Q: The target is endoribonuclease YbeY from the Patescibacteria group: MTDNFEVLNMTKGTLPSVPFEKIKTAILGEKYDLSLVFCGNRKSRELNRTYRDKDYPTNVLSFPLDKKSGEIFINPHVAKREASKFDKNYKNFVGFLFIHGCLHLKGMEHGSTMEKAELKFCKEFGI

The starting binder is a nanobody: EVQLVESGGGLVQAGGSLRLSCVASGINSRLYDMAWYRQPPGNERDWVATILVRLTSYADSVKGRFTVSRDNAKNTLYLQMNSLEPEDTATYYCWDDRRKIWGQGTLVTVSS

The two are predicted to dock like this:
């Protein structure tokens, strides 16, 4: 774990064996300051309500803090429930959500360009 | 036993600055998901600022004037308050959202 990448698990579960730091470096670069937070439904709902005006928990939220820093929140409860809807096991779905969050922090929006980038990085990291 | 103790409050002229501290004792981990609240005289306790790991957020009334920060080596949460206005007069409380613990508060009085 480098000074530019921090992971905080606020849940009781163990983290899946996703190569988060390698993915972060590949998408955002080594110098980007990123924190990845695993949080439960209460915190996820609070963030979604505060920043998205939506009063329910969600699987991933990404927050650019400045040009070279951001924070990503992943909710393992929602991720476990939704993984099969995306034809992925839990580990791979968490990996996908993290890739998705990093691409948003890079400035991408939903669309074919982002979907192509997601496929590329999922293939690269076996996700 | 976990305990939060605020300090740094006092009397200051409008336009001035103060730095509040919240020292946590009995905590063996870093101070994540912490917040500042304030209670103006005769009013409800209002949210001021939150810091998660890096993400900070602020009430509209304090954006650009207040900065929340953390020093994990000292188990201390800070609130830097600049360009103070009389409307900032309140008792300021730190809040540990993970443990659901309030501090005892520190009084800030801003005179015109």
């Amino acid at each position: 774990m480098t000074d530019n990448f921090e992971v905080l698990n606020m849940t009781k579960g163990t983290l899946p064996s996703v190569p988060f730091e390698k993915i972060k470096t590949a998408i955002l670069g080594e110098k980007y300051d990123l924190s990845l937070v695993f949080c439960g439904n209460r915190k996820s709902r609070e963030l979604n309500r505060t920043y998205r005006d939506k009063d329910y928990p969600t699987n991933v939220l990404s927050f650019p803090l400045d040009k070279k820093s951001g924070e990503i929140f992943i909710n393992p409860h929602v991720a476990k429930r939704e993984a099969s809807k995306f034809d992925k096991n839990y580990k791979n779905f968490v990996g996908f959500l993290f890739i998705h969050g990093c691409l948003h922090l890079k400035g991408m929006e939903h669309g074919s360009t982002m979907e192509k980038a997601e496929l590329k990085f999922c293939k690269e990291f076996g996700i | 036993e976990v305990q939060l103790v605020e300090s740094g409050g006092g009397l200051v002229q409008a336009g001035g600055s103060l730095r509040l501290s919240c020292v946590a004792s009995g905590i063996n981990s870093r101070l994540y998901d912490m917040a500042w609240y304030r209670q103006p005289p005769g009013n409800e306790r209002d949210w001021v600022a939150t810091i998660l790991v890096r993400l900070t957020s602020y009430a509209d009334s304090v954006k650009g004037r207040f900065t929340v920060s953390r020093d994990n080596a000292k188990n201390t949460l800070y609130l830097q308050m600049n360009s103070l206005e009389p409307e900032d007069t309140a008792t300021y409380y730190c809040w540990d959202d993970r443990r659901k613990i309030w501090g005892q508060g520190t009084l800030v009085t801003v005179s015109s």

How does it sit on the target?

A: Numbering each chain sequentially, CDR2 residues Leu52, Val53 and Leu55 cover a largely hydrophobic target patch including Leu8, Leu47, Tyr51, Phe63 and Phe73. CDR1 reaches target Glu6 and Lys43, while CDR3 meets target Arg42 and Lys43. All structures and binding outcomes here are computed, not measured. Each trial alters the current lead, initially this nanobody, and only predicted improvements carry forward.

Q: Is the Asp33 to Thr variant, in CDR1, going to bind worse?

A: Yes, it is predicted to. Binder Asp33 touches target Met10 and forms a salt bridge with Lys43, which neutral threonine probably cannot replace.

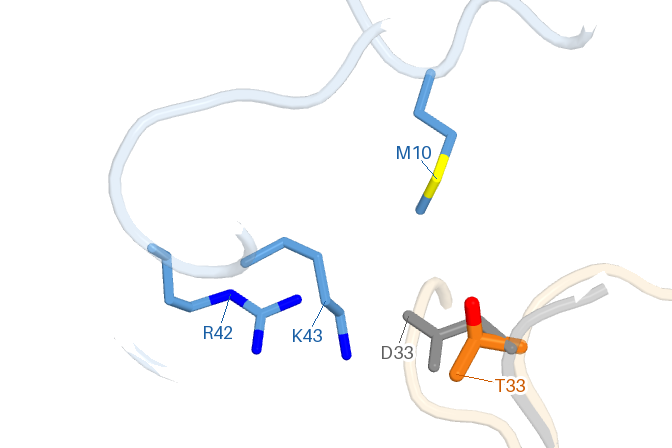
Binder Asp33 (gray) to Thr (orange), overlaid on the earlier pose near target Met10, Arg42 and Lys43 (blue). Here and below, any dashes link polar atoms that lie close in one sampled model; some don't hold up in repeat predictions, and the text doesn't count them.

Q: Would Tyr32 to Thr, Arg54 to Leu and Arg98 to Gln be a gain or a loss?

A: A predicted loss. Tyr32 hydrogen-bonds to target Glu6, Arg54 rests against target Leu65, and Arg98 has no steady partner. Shorter side chains may forfeit contacts, but the variant cannot be placed reliably.

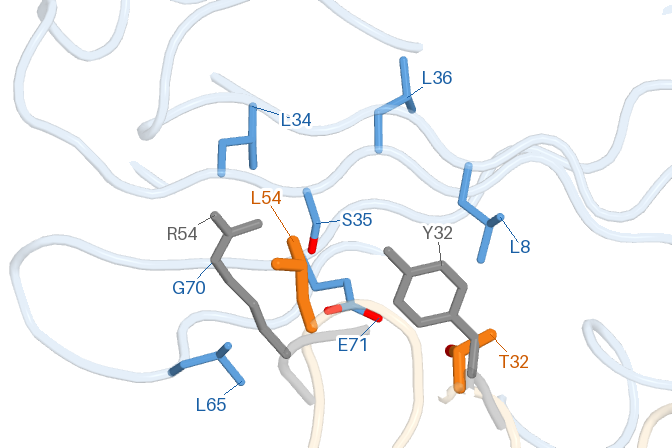
Arg54 to Leu and Tyr32 to Thr, overlaid near target Leu8, Leu65 and Glu71.

Q: How would Leu52 to Pro, Val53 to Tyr and Asp97 to Leu change engagement?

A: They weaken predicted engagement, leaving the pose uncertain. Proline may distort CDR2, tyrosine may crowd target Leu8, and leucine cannot keep Asp97's salt bridges to target Arg42 and Lys43.

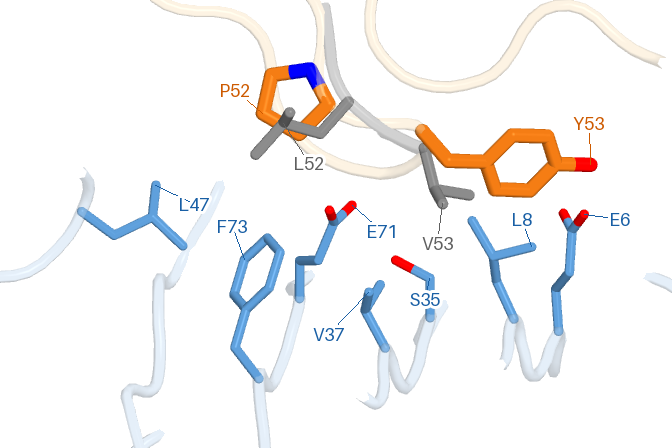
Val53 to Tyr and Leu52 to Pro, overlaid near target Leu8, Leu47 and Phe73.

Q: Does Arg99 to Lys leave the target bound more firmly?

A: No, about as firmly in the prediction, so arginine stays. Neither positive side chain makes steady target contact from this CDR3 position.

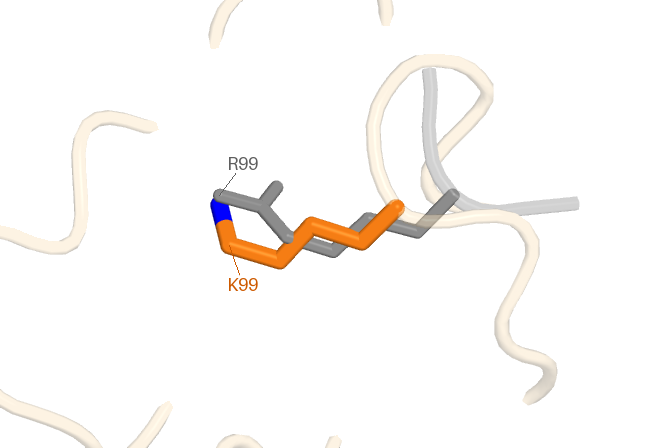
Arg99 to Lys, with no target residue close enough to draw.

Q: Will Tyr32 to Glu, Asp33 to Tyr and Val53 to Pro make binding worse?

A: Yes, predicted binding drops. No dependable pose emerges, but glutamate may repel target Glu6, tyrosine lacks the charge to pair with target Lys43, and proline may disturb the backbone hydrogen bond to target Glu71.

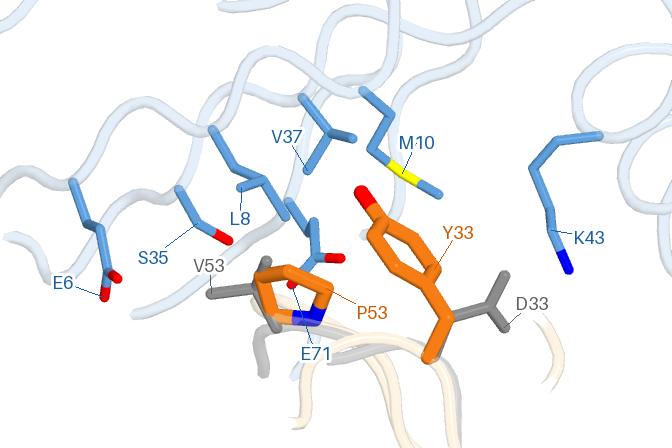
Asp33 to Tyr and Val53 to Pro, overlaid near target Met10, Lys43 and Glu71.

Q: Would Lys100 to His, in CDR3, be a gain or a loss?

A: Neither, as modelled, so lysine stays. Its positive charge lies near target Arg42, which histidine only grazes. Easing that repulsion alone seems to offer little.

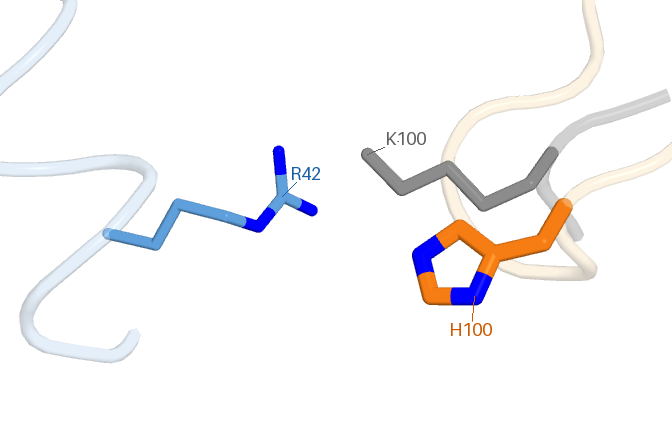
Lys100 to His beside target Arg42.

Q: How would Val53 to Pro, Leu55 to Ser and Ser57 to Tyr affect engagement?

A: They are expected to weaken it. Leu55 nestles against target Tyr51, Phe63 and Phe73, and binder Ser57 also meets that tyrosine. Small, polar serine at 55 probably suits those rings poorly, though the new pose is unclear and no substitution is isolated.

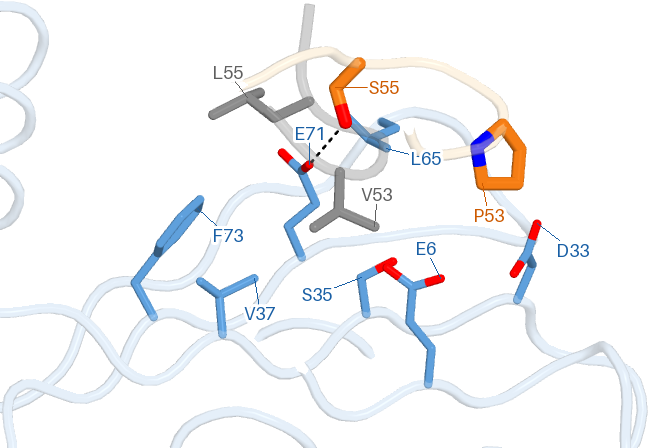
Leu55 to Ser and Val53 to Pro near target Val37, Glu71 and Phe73.

Q: Does Leu55 to Val give a firmer hold?

A: No, the computed hold is similar, and leucine stays. Valine keeps all three aromatic contacts, suggesting a smaller hydrophobic residue suffices, although neighbouring Val53 loses its contacts with target Leu8 and Ser35.

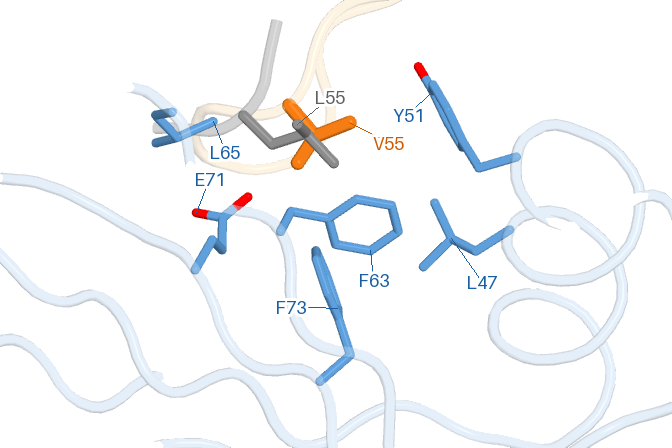
Leu55 to Val among target Tyr51, Phe63 and Phe73.

Q: Is Arg30 to Lys, in CDR1, going to bind worse?

A: Yes, by prediction. Arg30 forms a salt bridge with target Glu6. Lysine keeps the charge but may lack the reach this arrangement needs; its own placement is unresolved.

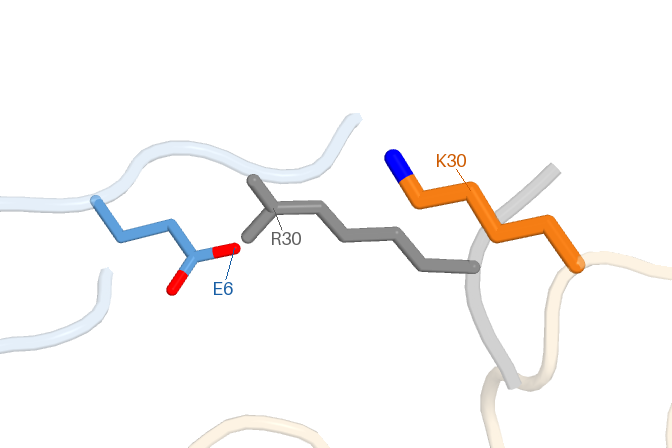
Arg30 to Lys, overlaid near target Glu6.

Q: Would Val53 to Asn be a gain or a loss?

A: A computed loss. Val53 lies against target Leu8 and Ser35. Polar asparagine may fit there less well, though there is no trustworthy pose to confirm it.

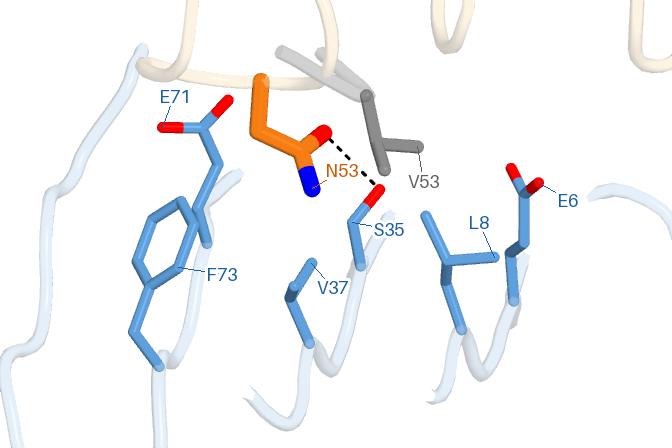
Val53 to Asn near target Leu8, Ser35 and Val37.

Q: What would Tyr32 to Leu, Asp33 to Asn and Arg54 to Glu do to engagement?

A: Weaken it, the prediction says. The new contacts are uncertain, but asparagine removes the charge facing target Lys43, leucine cannot hydrogen-bond to target Glu6, and glutamate may repel target Glu71. Their effects cannot be separated.

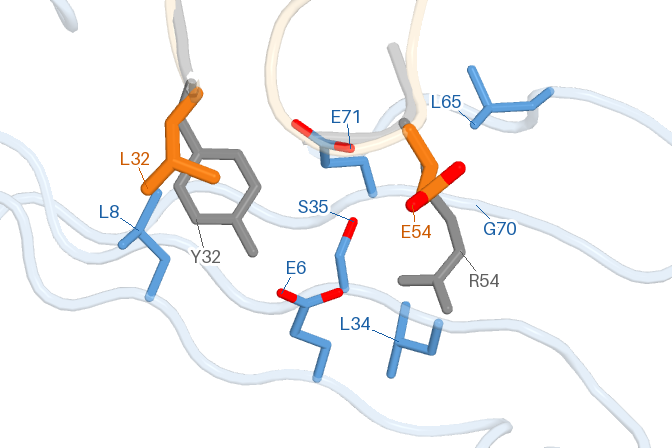
Arg54 to Glu and Tyr32 to Leu, overlaid near target Glu6, Leu65 and Glu71.

Q: Does Lys100 to Trp leave the target bound more firmly?

A: No, less firmly as modelled. It removes the like charge beside target Arg42, yet yields no convincing pose. Perhaps the fused rings are too bulky there.

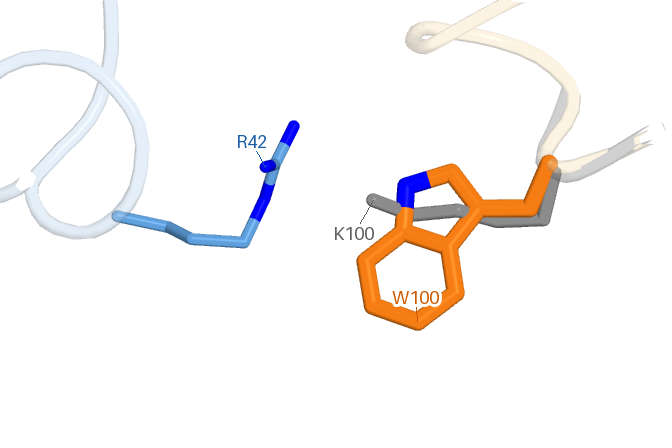
Lys100 to Trp, overlaid near target Arg42.

Q: Is the Tyr32 to Arg variant going to bind worse?

A: No, about equally by prediction, so the current lead stands. The binder sits differently, however. Tyrosine meets target Glu6 and Leu8, whereas arginine forms a salt bridge with the target's own Asp33 and hydrogen-bonds to its Ser35 and Gly70 backbone, perhaps an even trade.

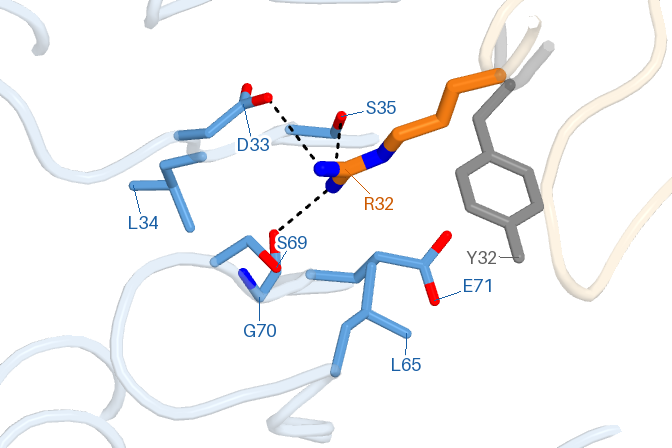
Tyr32 to Arg near target Asp33, Ser35 and Gly70, with the old binder laid onto the new pose.

Q: Would Leu52 to Val be a gain or a loss?

A: A predicted gain, making this the current lead. Valine keeps target Phe73 but gives up Leu47. Binder Arg54 gains a salt bridge with target Glu71, Val53 trades its backbone hydrogen bond to that glutamate for packing, and Tyr32 loses its hydrogen bond to target Glu6. The smaller side chain may let CDR2 settle more comfortably.

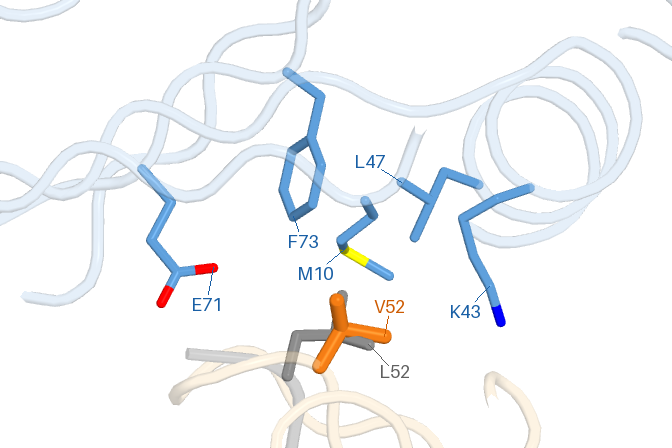
Leu52 to Val near target Leu47, Glu71 and Phe73.

Q: How would Tyr32 to Phe, Val52 to Leu and Arg98 to Lys change engagement?

A: They greatly weaken predicted engagement. The replaced residues touch target Leu8, Phe73 and Met10, respectively. Restoring leucine probably contributes, but without a reliable pose the size of the drop is unexplained.

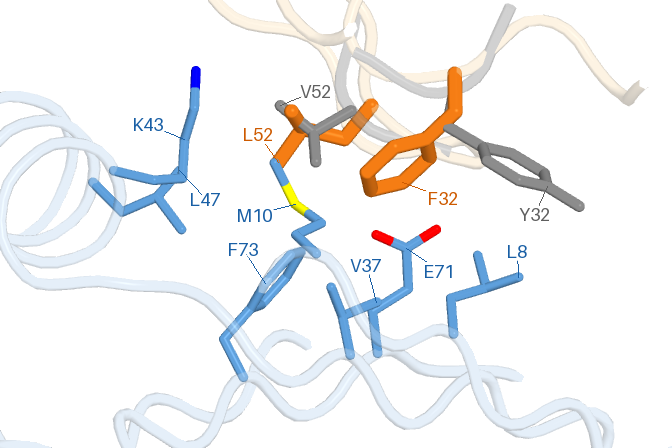
Val52 to Leu and Tyr32 to Phe near target Leu8, Met10 and Phe73.

Q: Do Leu55 to Arg, Asp97 to Tyr and Arg98 to Tyr give a firmer hold?

A: No, a far weaker one is predicted. The variant's placement is doubtful, but it plausibly pushes charge into the aromatic patch, while sacrificing Asp97's salt bridge to target Lys43 and altering Arg98's contact with target Met10.

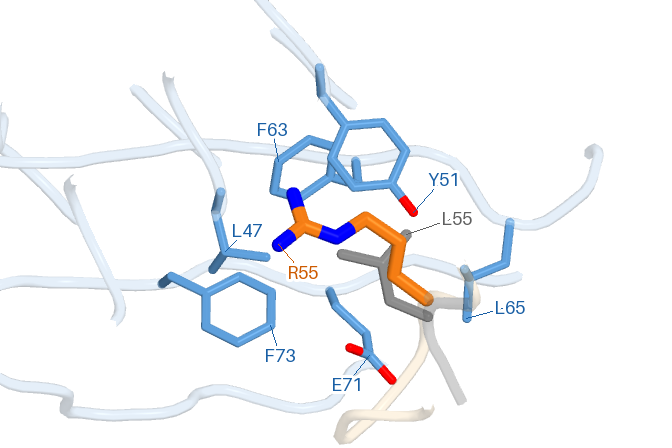
Leu55 to Arg, overlaid near target Tyr51, Phe63 and Phe73.

Q: Will Val53 to Leu make binding worse?

A: Yes, as computed. Valine fits against target Leu8 and Glu71. Leucine is also hydrophobic but gives no settled pose, suggesting that size and shape matter here.

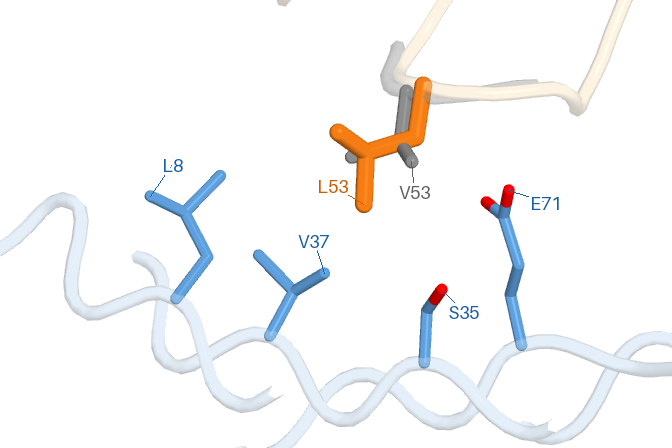
Val53 to Leu near target Leu8, Val37 and Glu71.

Q: Would Arg30 to Asn, Tyr32 to Leu and Ser57 to Thr be a gain or a loss?

A: A modelled gain, and all three enter the current lead. Ser57 only brushes target Thr50 and Tyr51, whereas threonine packs against that tyrosine and hydrogen-bonds to it. Position 32 moves from target Leu8 to Met10, a suitably nonpolar partner for leucine, and position 30 has no steady contact before or after. Binder Arg54 loses its salt bridge with target Glu71. No single substitution can be credited.

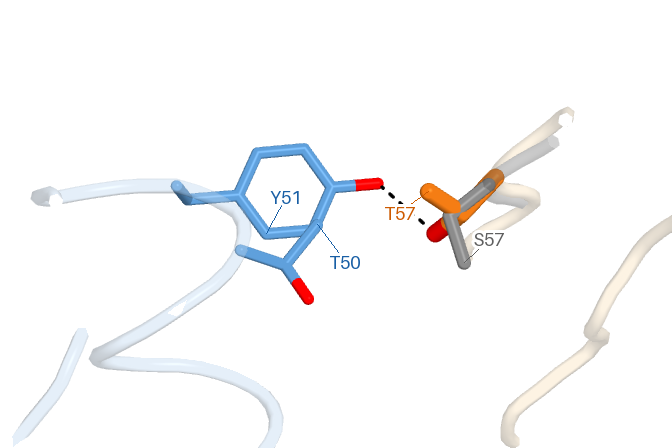
Ser57 to Thr beside target Thr50 and Tyr51.

Q: How would Asn30 to Arg, Thr56 to Ile and Lys100 to Tyr change engagement?

A: They strengthen predicted engagement and carry forward. Arg30 regains its salt bridge with target Glu6. Tyr100 replaces a like charge beside target Arg42 with packing and a hydrogen bond, and binder Asp97 adds a backbone hydrogen bond to that arginine. Ile56 merely skims target Tyr51, losing threonine's backbone hydrogen bond. Together, the new contacts apparently outweigh that loss.

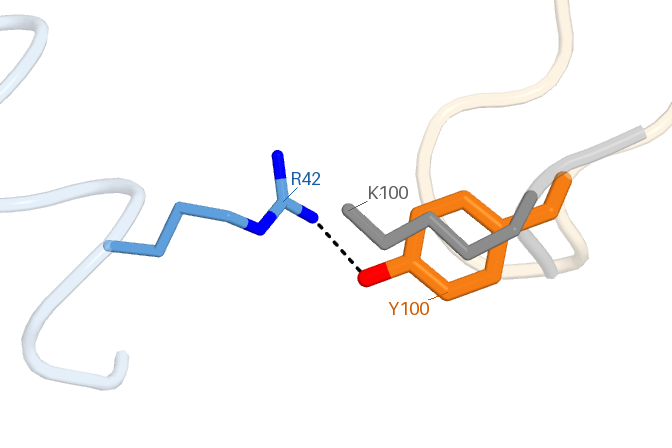
Lys100 to Tyr beside target Arg42.

Q: Which design is best overall?

A: The one that trial produces: EVQLVESGGGLVQAGGSLRLSCVASGINSRLLDMAWYRQPPGNERDWVATIVVRLITYADSVKGRFTVSRDNAKNTLYLQMNSLEPEDTATYYCWDDRRYIWGQGTLVTVSS

It carries Tyr32 to Leu, Leu52 to Val, Thr56 to Ile, Ser57 to Thr and Lys100 to Tyr. It is predicted to bind far better than the start, with moderate confidence in the modelled interface.

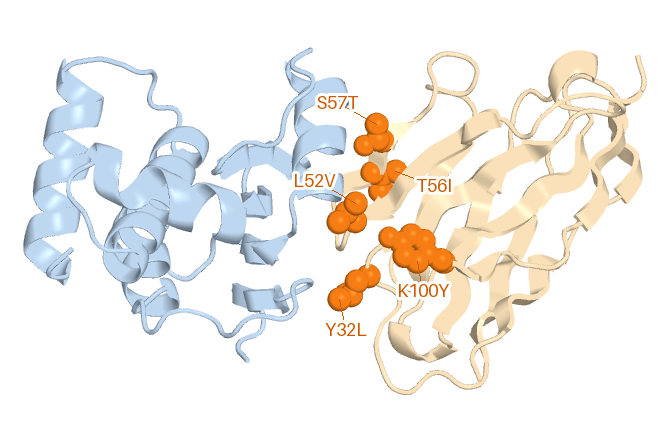
The final complex, with the target pale blue, the binder pale orange and side chains differing from the start as orange spheres.

Q: What does this target want from a binder?

A: The predictions favor a compact hydrophobic CDR2: valines at 52 and 53, and leucine or valine at 55 against target Tyr51, Phe63 and Phe73. Around it, they favor complementary charges, with binder Asp33 and Asp97 facing the target's Arg42 and Lys43 patch, Arg30 facing target Glu6, and Arg54 reaching target Asp33 in the final model. Binder Leu32 adds nonpolar packing, while Thr57 and Tyr100 combine packing with hydrogen bonds, though these three are favored only as parts of combined substitutions.

The predictions argue against removing either binder aspartate, placing tryptophan at 100, or making position 53 larger or polar. Combinations that put proline in CDR2, or a polar or charged residue at 55, also fare poorly.